# Fitting an antibody to a charged face of a DUF835 protein

A surface crowded with carboxylates poses a chemical problem: a binder must displace the water around them and offer something in return. This site on a DUF835 domain-containing protein from unclassified Theionarchaea complicated the task by mixing its acidic residues with lysines, an arginine, exposed loop backbone and a partly hydrophobic helix.

Target sequence: MISDIMVTTLLKRGFKFMPFAVQKKNELEAGTAYIVKEEKPYECYKAFLELSSQRSGLIITRIHPHRVKKRFGISSKILWLSTVETKNTIEPTQLSKLAFIISHFVKDNKGSTILLDGLEYLILQNDFETVLKFVYSVADYISLHNAILLLPLSPKILSNAQIKMLERELEPY

Starting antibody Fv: VH: QVQLQQSGAELVRPGTSVKVSCKASGYTRSLSYLEWIKQRPGQGLEWIGVIRPDTDDTNYNEKFRVKATLTADKSSSTAYMQLSSLTSDDSAVYFCARRRLRYWGQGTLVTVSA VL: DIVMTQAAPSVPVTPGESVSISCRSSKSLYRYNGFSNLFWFLQRPGQSPQVLIYRNKIRASGVPDRFSGSGSGTAFTLRISRVEAEDVGVYYCMQTLQEPYTFGSGTRLEIK

The two are predicted to dock like this:
Amino acid sequence: MISDIMVTTLLKRGFKFMPFAVQKKNELEAGTAYIVKEEKPYECYKAFLELSSQRSGLIITRIHPHRVKKRFGISSKILWLSTVETKNTIEPTQLSKLAFIISHFVKDNKGSTILLDGLEYLILQNDFETVLKFVYSVADYISLHNAILLLPLSPKILSNAQIKMLERELEPY
Amino acid sequence: QVQLQQSGAELVRPGTSVKVSCKASGYTRSLSYLEWIKQRPGQGLEWIGVIRPDTDDTNYNEKFRVKATLTADKSSSTAYMQLSSLTSDDSAVYFCARRRLRYWGQGTLVTVSA
Amino acid sequence: DIVMTQAAPSVPVTPGESVSISCRSSKSLYRYNGFSNLFWFLQRPGQSPQVLIYRNKIRASGVPDRFSGSGSGTAFTLRISRVEAEDVGVYYCMQTLQEPYTFGSGTRLEIK
Repeated sequence: MISDIMVTTLLKRGFKFMPFAVQKKNELEAGTAYIVKEEKPYECYKAFLELSSQRSGLIITRIHPHRVKKRFGISSKILWLSTVETKNTIEPTQLSKLAFIISHFVKDNKGSTILLDGLEYLILQNDFETVLKFVYSVADYISLHNAILLLPLSPKILSNAQIKMLERELEPY
Repeated sequence: QVQLQQSGAELVRPGTSVKVSCKASGYTRSLSYLEWIKQRPGQGLEWIGVIRPDTDDTNYNEKFRVKATLTADKSSSTAYMQLSSLTSDDSAVYFCARRRLRYWGQGTLVTVSA
Repeated sequence: DIVMTQAAPSVPVTPGESVSISCRSSKSLYRYNGFSNLFWFLQRPGQSPQVLIYRNKIRASGVPDRFSGSGSGTAFTLRISRVEAEDVGVYYCMQTLQEPYTFGSGTRLEIK
């Protein structure tokens, strides 16, 4: 709950007065999947906003699309991780469909940016090994099409061994 | 773009040790995996081992486990390889590489000569 | 350890023609979605190895499309079409399925 309030407060104060220097992370390497270890996904969404100003973007998230657009001023396509049936919804157990959607998007939009928010939710709804395989598969398509993947993760939800397994194929942000 | 800059050539005596460095230059906050590879003149390539500079975790090819020691300095984005008890068989070019061997440094020639 | 075998120590080629370089592994290198845990490198005289292809399918940045990887499982081929003089050097395959990562012995491309 605090994370939503904090993000909303920062947006209301205007982005041009942000106290953070985020220019270092905007020089990310094409064809790379990044794990963004943070307790709240603030840095990940900031990086996405900056990258998607010059390229196509796709967000997969538990946050309702209307709130994402209002909160961040984003015009990028949003897929809502939910069991609610809408045309922009994907159920968290439909990993094969999600992988297909992502691979199709990066193929059609070379050099695009993908934000996959909700890894914790995907793990809860499936299991770690299933989601790990899914993440590896997505990372391969990111590399193939010179896209960028941003994957926020709270380090407290996984064991050190699980984080190490993710980092075999993902770069630290 | 991040580039790997390796230390200069070394001419050393048998029985001594040498420490070669690999520095990531460019815009980066951390390095994930940094790996070391040996190439003797006119011969193929051998993987020595890997270090994760952010955790100091290492894994070695068993052939090199006694010979090589991998370390890193997070604050300077520099990794090191120390070779001990040098013999003529250690004369080689040594490469560092990042992104799981996708990007290579220029190599460091180590010559062991009496 | 996984053994990587490049049976041909050299392969002759006429400039402008195509050539194939073979590599075999002692264990399947299969990865997800038709990718393989396999790299191809070119080492030109006096230079560091240059990655050409990784995951046996993805060309590294700046590598022209006349370089392509094929095969799967335990048998792999690097194809070079329209060979140019700058393609001369030693080509290595390498597996990344498991540590220690291991290289083939190399195949030298020779202009006839």

All structures and outcomes described here were computed from models of the interface, and none was measured. The prefixes H: and L: mark the antibody's heavy and light chains, and residues without a prefix belong to the target. Numbering is sequential along each chain. Each design was compared with its parent, the best design up to that point.

## The heavy-chain loops and the target's glutamates

At the start, H:Arg98 and H:Arg99 in CDR-H3 formed salt bridges with the target's Glu29, and H:Arg99 also paired with Glu171. CDR-H2 faced Lys164 and Glu167, while the light chain covered the helix around Asp140.

Variant H:R100Y, scored against the target, showed a predicted loss in affinity. H:Arg100 in CDR-H3 had only grazed Arg168, whereas tyrosine packed against it and hydrogen-bonded to the backbone of Glu167 and Arg168. Elsewhere, L:Arg55 lost its hydrogen bond to Ser143. The new contacts may not have repaid the removal of a positive charge beside an acidic stretch.

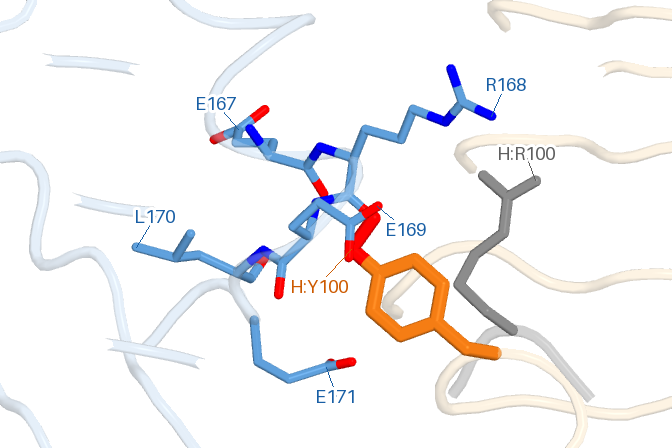
H:R100Y beside target residues Glu167 to Glu171, with the old side chain in gray, the new one in orange and the target's residues in blue. Throughout, dashed lines are the polar contacts of just the one model drawn; the text goes by what most predictions agree on, which may be fewer bonds.

Predicted affinity for H:S30G/H:L31D/H:R99S was severely compromised. In CDR-H1, H:Ser30 had only brushed Pro172 and H:Leu31 had made no lasting contact. H:Arg99, by contrast, had bridged Glu29 and Glu171 and hydrogen-bonded to Thr32. The design could not be placed reliably on the target, so the loss of that network and a change in CDR-H1 shape both remained possible causes.

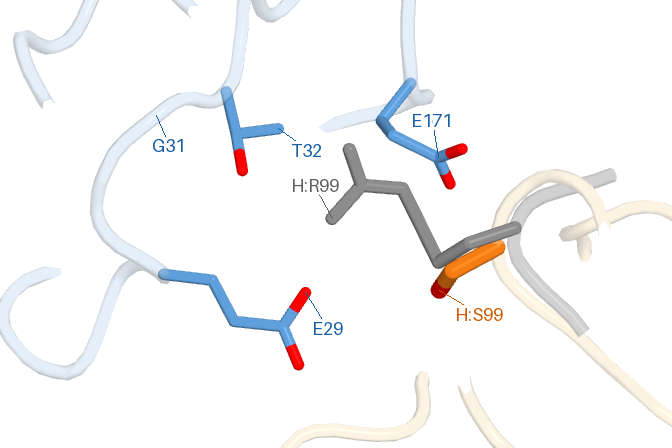
H:R99S near Glu29, Thr32 and Glu171, with the variant laid onto the parent's pose.

When H:Y27Q/H:R99K/H:R100Y was introduced, the modelled complex was much weaker. H:Tyr27 in CDR-H1 had held no stable contact, while the other edits replaced the arginine between Glu29 and Glu171 and its neighbour near Arg168. Lysine keeps arginine's charge but lacks its broad hydrogen-bonding head. With no dependable pose, and with the unfavorable H:R100Y included, the lysine's own effect was unclear.

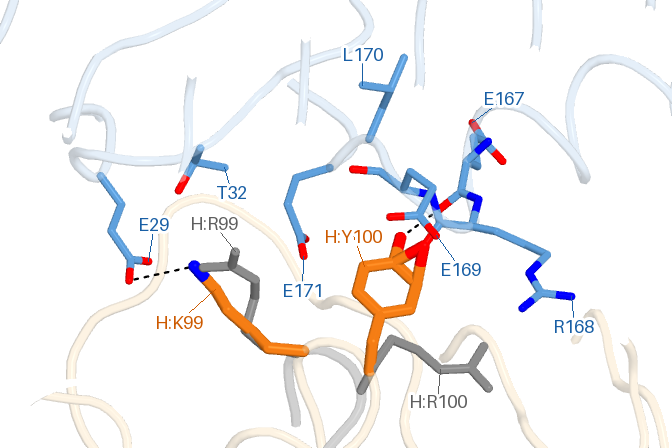
H:R99K/H:R100Y with Glu29, Thr32 and the stretch from Glu167 to Glu171.

Relative to the parent, H:Y27N/H:R29S/H:S32D was predicted to bind far worse. Among these CDR-H1 residues, H:Tyr27 had lacked a steady partner and H:Arg29 had skimmed Lys24, but H:Ser32 had hydrogen-bonded to Glu171 and rested against Pro172. An aspartate there might repel Glu171, although no trustworthy binding geometry emerged to support the idea.

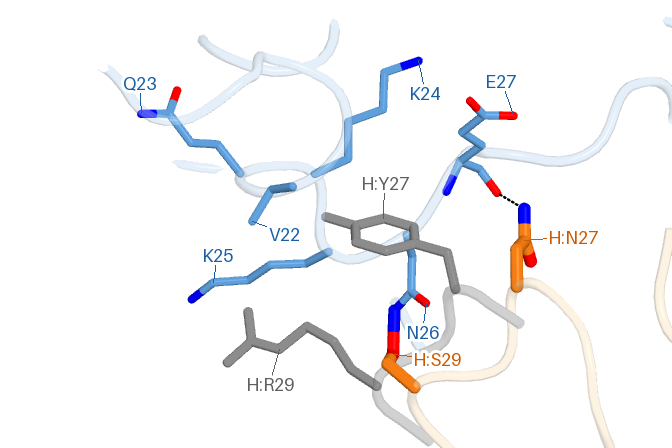
H:Y27N/H:R29S beside the target segment from Val22 to Glu27.

Engineered into the parent, H:Y27I/H:R99D/L:Y32M loosened predicted binding. H:Asp99 put a negative charge close to Glu29 and Glu171, where arginine had made salt bridges, which suggested repulsion as a cause. H:Ile27 stayed out of steady contact. In CDR-L1, L:Met32 lay against Lys133 and Ser137 but lacked the tyrosine's packing with Tyr136, another possible cost.

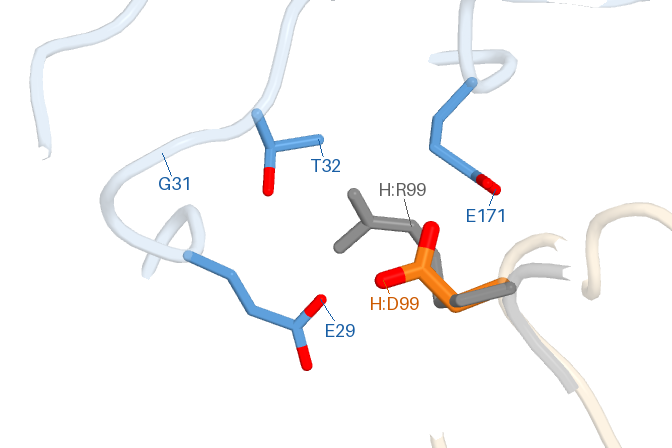
H:R99D among Glu29, Gly31, Thr32 and Glu171.

## The acidic pair Asp140 and Glu169

Predicted binding strength for L:N37R seemed level with the parent. L:Asn37 in CDR-L1 had made no consistent contact, and arginine reached both Asp140 and Glu169 to form salt bridges. Among other shifts, however, L:Arg31 lost its own bridge to Asp140. The new arginine may largely have redistributed interactions with acids that already had partners, and the parent was retained.

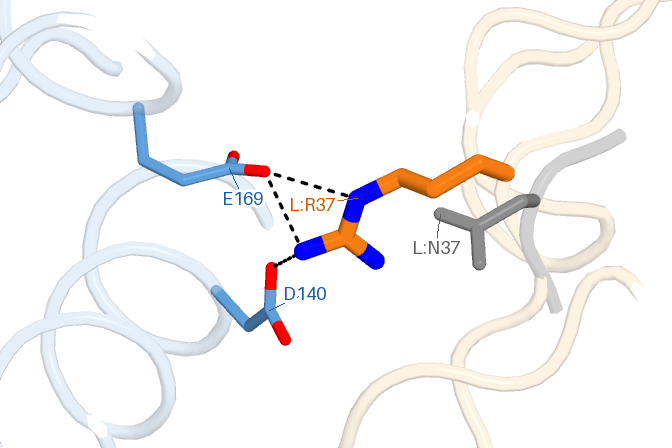
L:N37R with the target's Asp140 and Glu169.

## Around Glu171 and the target's C-terminal loop

Scored against the target, variant H:S32R gave a large loss in computed affinity. Arginine kept the packing against Pro172 and hydrogen-bonded to the backbone of Pro172 and Tyr173, but the serine's bond to Glu171 disappeared. Neighbouring H:Tyr33 also lost its packing with Arg168. This single edit suggested that a small hydrogen-bond donor suited the position, and that a nearby acid was not reason enough to add a long, positive side chain.

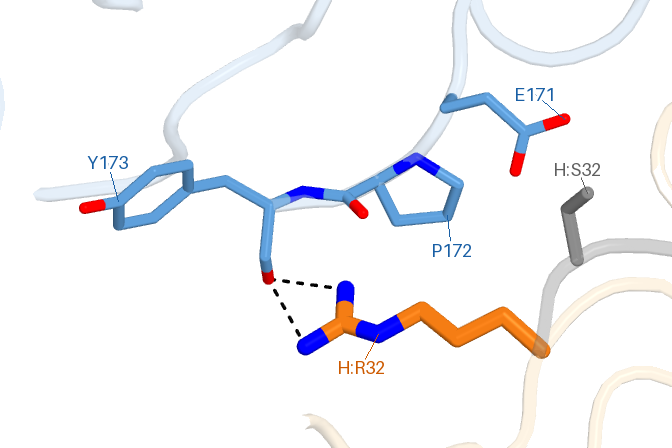
H:S32R beside Glu171, Pro172 and Tyr173.

Predicted affinity for H:R52E/H:R99N/L:Y32F improved, and this design became the parent. H:Asn99 gave up the arginine's salt bridges but hydrogen-bonded to Glu29 and Thr32 and packed against Glu171. Meanwhile H:Arg100 gained a salt bridge to Glu171, and H:Arg102 bonded to the backbone of Ala30. The compact amide may have let its CDR-H3 neighbours engage the target.

L:Phe32 lay along Tyr136, Ser137 and Asp140. In CDR-H2, H:Glu52 replaced a salt bridge to Glu167 with a close approach of like charges, which offered no explanation for the gain. Because the edits came together, none could be credited alone.

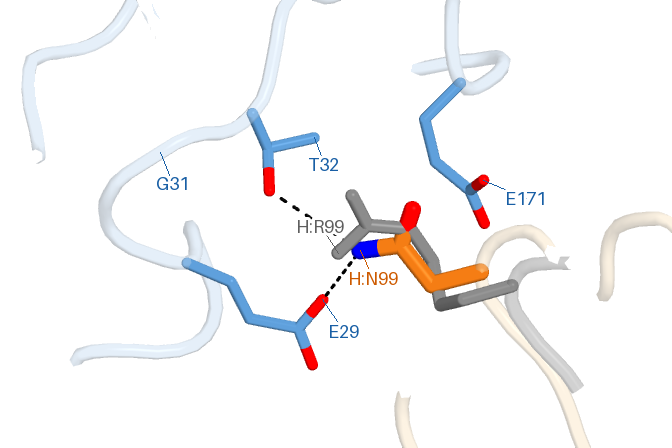
H:R99N with Glu29, Gly31, Thr32 and Glu171.

With H:S32Y/H:R102W/L:F32I introduced, the complex was predicted to be much weaker. The edits removed the serine that bonded to Glu171, the arginine that bonded to Thr32 and the backbone of Ala30 and Gly31, and the aromatic ring against Tyr136. No reliable pose was found. Excess bulk in place of H:Ser32 would fit the earlier arginine result, but any of these losses could have contributed.

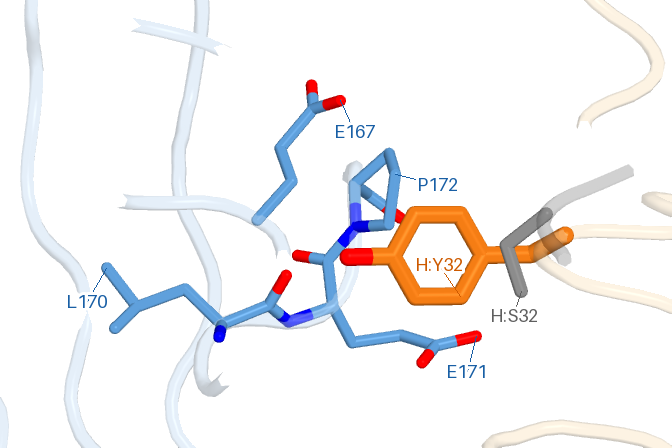
H:S32Y near Glu167, Leu170, Glu171 and Pro172, with the variant laid onto the parent's pose.

Compared with the parent, H:Y33Q/H:N99L/L:R31Y was expected to bind far worse. H:Tyr33 in CDR-H1 had hydrogen-bonded to Glu167, H:Asn99 had bonded to Glu29 and Thr32, and L:Arg31 had paired with Asp140 and Glu169. Leucine's side chain cannot hydrogen-bond and tyrosine carries no positive charge, so several polar groups may have lost partners. The design's placement was too uncertain to say more.

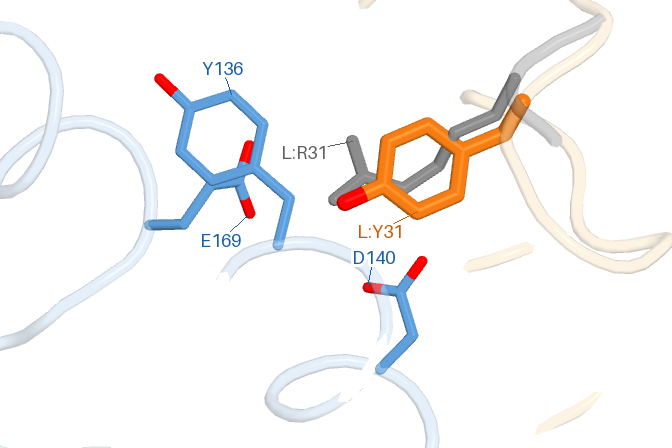
L:R31Y near Tyr136, Asp140 and Glu169, with the variant laid onto the parent's pose.

Built into the parent, H:R100K tightened predicted binding and was carried forward. Lysine kept the salt bridge to Glu171 and the packing with Glu169, moved the backbone hydrogen bond from Glu169 to Glu167, and added packing against Arg168. Elsewhere, L:Phe32 lost contact with Asp140. The tyrosine tried here earlier had also reached Glu167 and Arg168, so lysine's advantage plausibly lay in making such contacts while remaining positive.

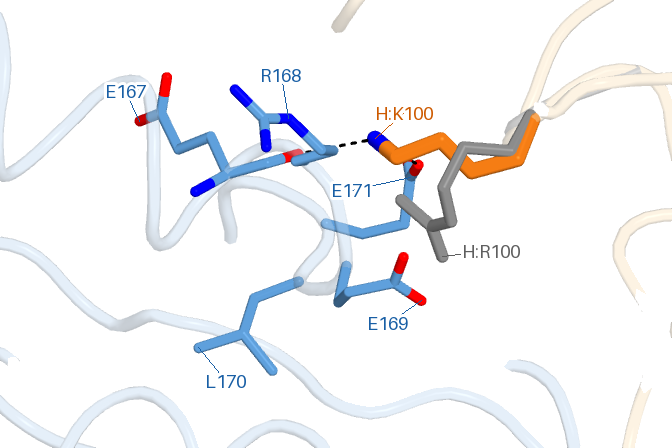
H:R100K along Glu167 to Glu171, with the old binder laid onto the new pose.

## The helical surfaces at Glu167 and Tyr136

Modelled binding strength for H:Y33F/L:G34T/L:N37R seemed higher than for the parent, and all three edits were kept. H:Phe33 still packed against Glu167 and Pro172, without the tyrosine's hydrogen bonds to Lys164 and Glu167. L:Thr34 added packing against Tyr136 where glycine had offered none, and L:Arg37 bridged Asp140 and Glu169.

The rest of CDR-L1 adjusted. L:Arg31 gave up Asp140, leaned on Tyr136 and approached the like-charged Arg168. L:Phe32 reached Leu132, while L:Asn33 let go of Ser137 and Tyr141. Since L:N37R alone had made little difference earlier, the gain probably depended on its companion edits or on the changed parent.

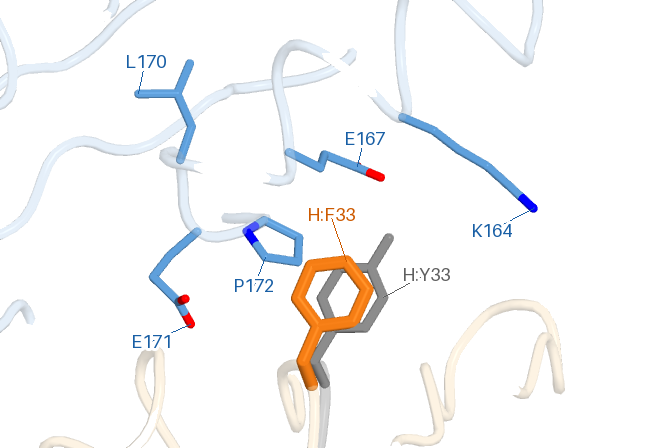
H:Y33F with Lys164, Glu167 and Pro172 among the surrounding target residues.

Variant L:R37Y, scored against the target, showed a drop in predicted affinity. Tyrosine hydrogen-bonded to Glu169 and packed against it, but the salt bridges to Asp140 and Glu169 were gone. H:Arg102 also lost its bonds to Ala30 and Thr32, and L:Arg55 lost one to the backbone of Ala139. A positive side chain apparently suited this acidic pair better than a bulky neutral ring.

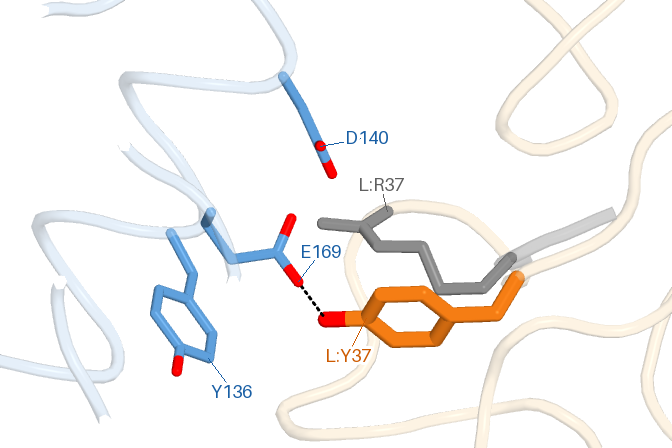
L:R37Y beside Tyr136, Asp140 and Glu169.

## The flanks at Glu29 and Leu144

Predicted affinity for H:Y103V was essentially unaltered, so the parent stayed. At this position at the end of CDR-H3, tyrosine and valine alike made only glancing contact with Glu29. The ring seemed to contribute little to the interface.

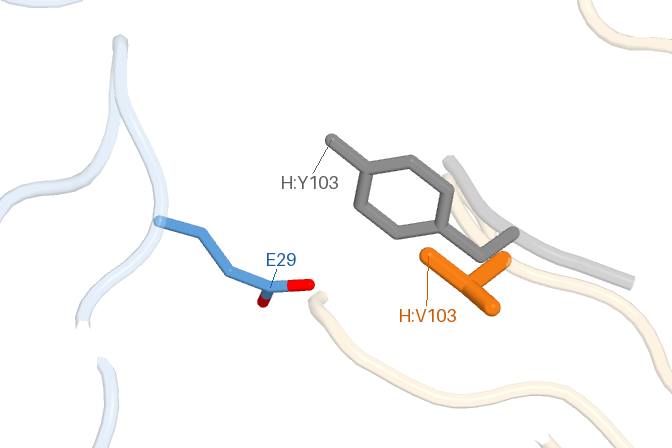
H:Y103V near the target's Glu29.

When H:D57L/H:R98I/L:I58V was introduced, the computed complex was much weaker. H:Asp57 in CDR-H2 had paired with Lys164, and H:Arg98 with Glu29, but neither hydrophobic replacement kept a steady contact. In CDR-L2, L:Val58 still packed against Ser143 and Leu144. New hydrogen bonds from H:Ser30 and H:Tyr103 came with losses at H:Asn99 and H:Arg102. The missing salt bridges were the likeliest cause, though their shares could not be separated.

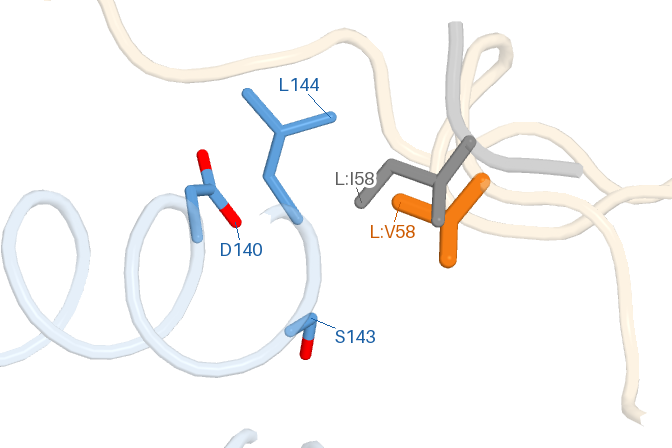
L:I58V with Asp140, Ser143 and Leu144.

Relative to the parent, H:Y103K/L:F32T/L:I58V was predicted to bind about the same, and it was not carried forward. H:Lys103 only brushed Glu29 despite its opposite charge, and L:Val58 preserved the isoleucine's contacts. L:Thr32 lost the ring's packing with Leu132 and Lys133 but kept Tyr136 and added a hydrogen bond to Asp140, perhaps an even trade. The result also made L:I58V a less likely cause of the preceding loss.

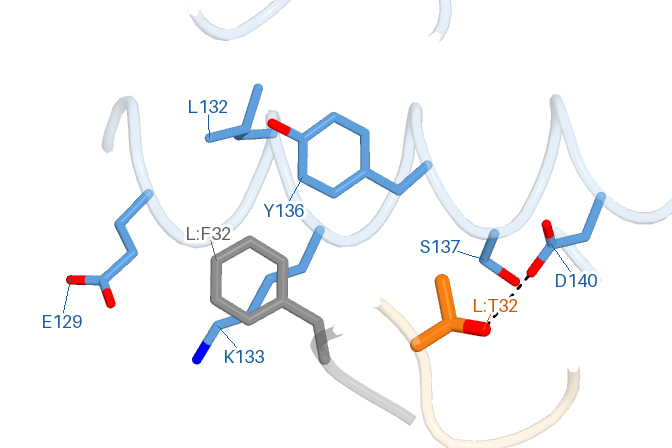
L:F32T against the helix bearing Leu132, Lys133, Tyr136 and Asp140.

Engineered into the parent, H:Y27R/H:R98Y/L:I58M greatly loosened predicted binding. H:Arg27 packed against Glu27, as the tyrosine had in this parent, and L:Met58 kept Ser143 and Leu144. H:Tyr98, however, lost the salt bridge to Glu29, and H:Asn99 and H:Arg102 again shed contacts. Both designs lacking H:Arg98 thus fared much worse, suggesting that it anchored CDR-H3, although it was never edited alone.

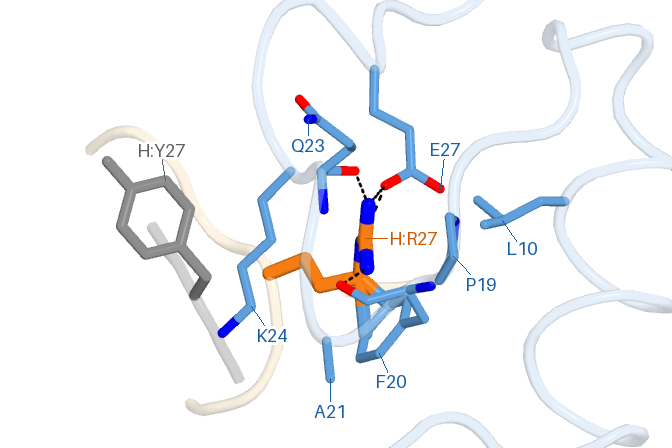
H:Y27R near Gln23, Lys24 and Glu27, with the old binder laid onto the new pose.

## The whole interface

The best design overall carried H:Y33F/H:R52E/H:R99N/H:R100K/L:Y32F/L:G34T/L:N37R. It was predicted to bind far better than the starting antibody, and its interface was modelled with confidence.

Final sequence: VH: QVQLQQSGAELVRPGTSVKVSCKASGYTRSLSFLEWIKQRPGQGLEWIGVIEPDTDDTNYNEKFRVKATLTADKSSSTAYMQLSSLTSDDSAVYFCARNKLRYWGQGTLVTVSA VL: DIVMTQAAPSVPVTPGESVSISCRSSKSLYRFNTFSRLFWFLQRPGQSPQVLIYRNKIRASGVPDRFSGSGSGTAFTLRISRVEAEDVGVYYCMQTLQEPYTFGSGTRLEIK

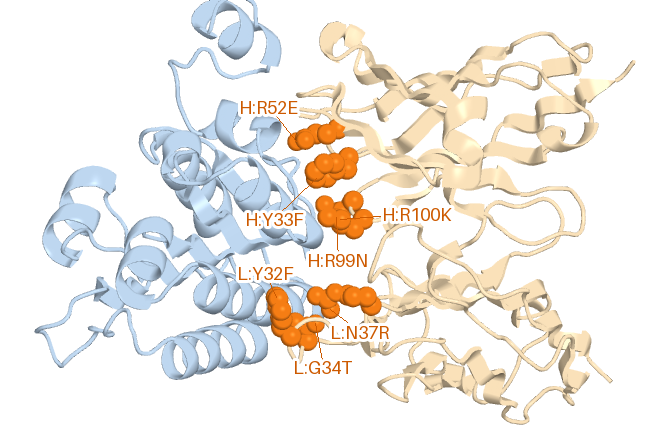
The final complex, with the target in pale blue, the binder in pale orange and the side chains that differ from the start as orange spheres.

The predictions favored positive charges placed where they could reach particular acids: H:Arg98 at Glu29, H:Lys100 at Glu171, and L:Arg37 and L:Arg55 at Asp140 and Glu169, with L:Arg31 also at Glu169. H:Asp57 supplied the opposite charge for Lys164. Around these pairs, they favored the small polar H:Ser32 at Glu171, along with hydrogen bonds from H:Asn99 and H:Arg102 to the segment from Glu29 to Thr32.

Packing came from H:Phe33 against Glu167 and Pro172, L:Phe32 and L:Thr34 around Tyr136, and L:Phe35 and L:Ile58 at Leu144. H:Tyr103 tolerated replacement, as L:Phe32 and L:Ile58 appeared to in one combination. The value of H:Glu52 remained unexplained.

The predictions disfavored arginine in place of H:Ser32 and tyrosine in place of the positive residues at H:100 and L:37. Less directly, they argued against acids at H:32 or H:99 and against removing the salt bridges of H:Arg98 and H:Asp57. On this acidic surface, the reach and shape of a side chain appeared to matter as much as its charge.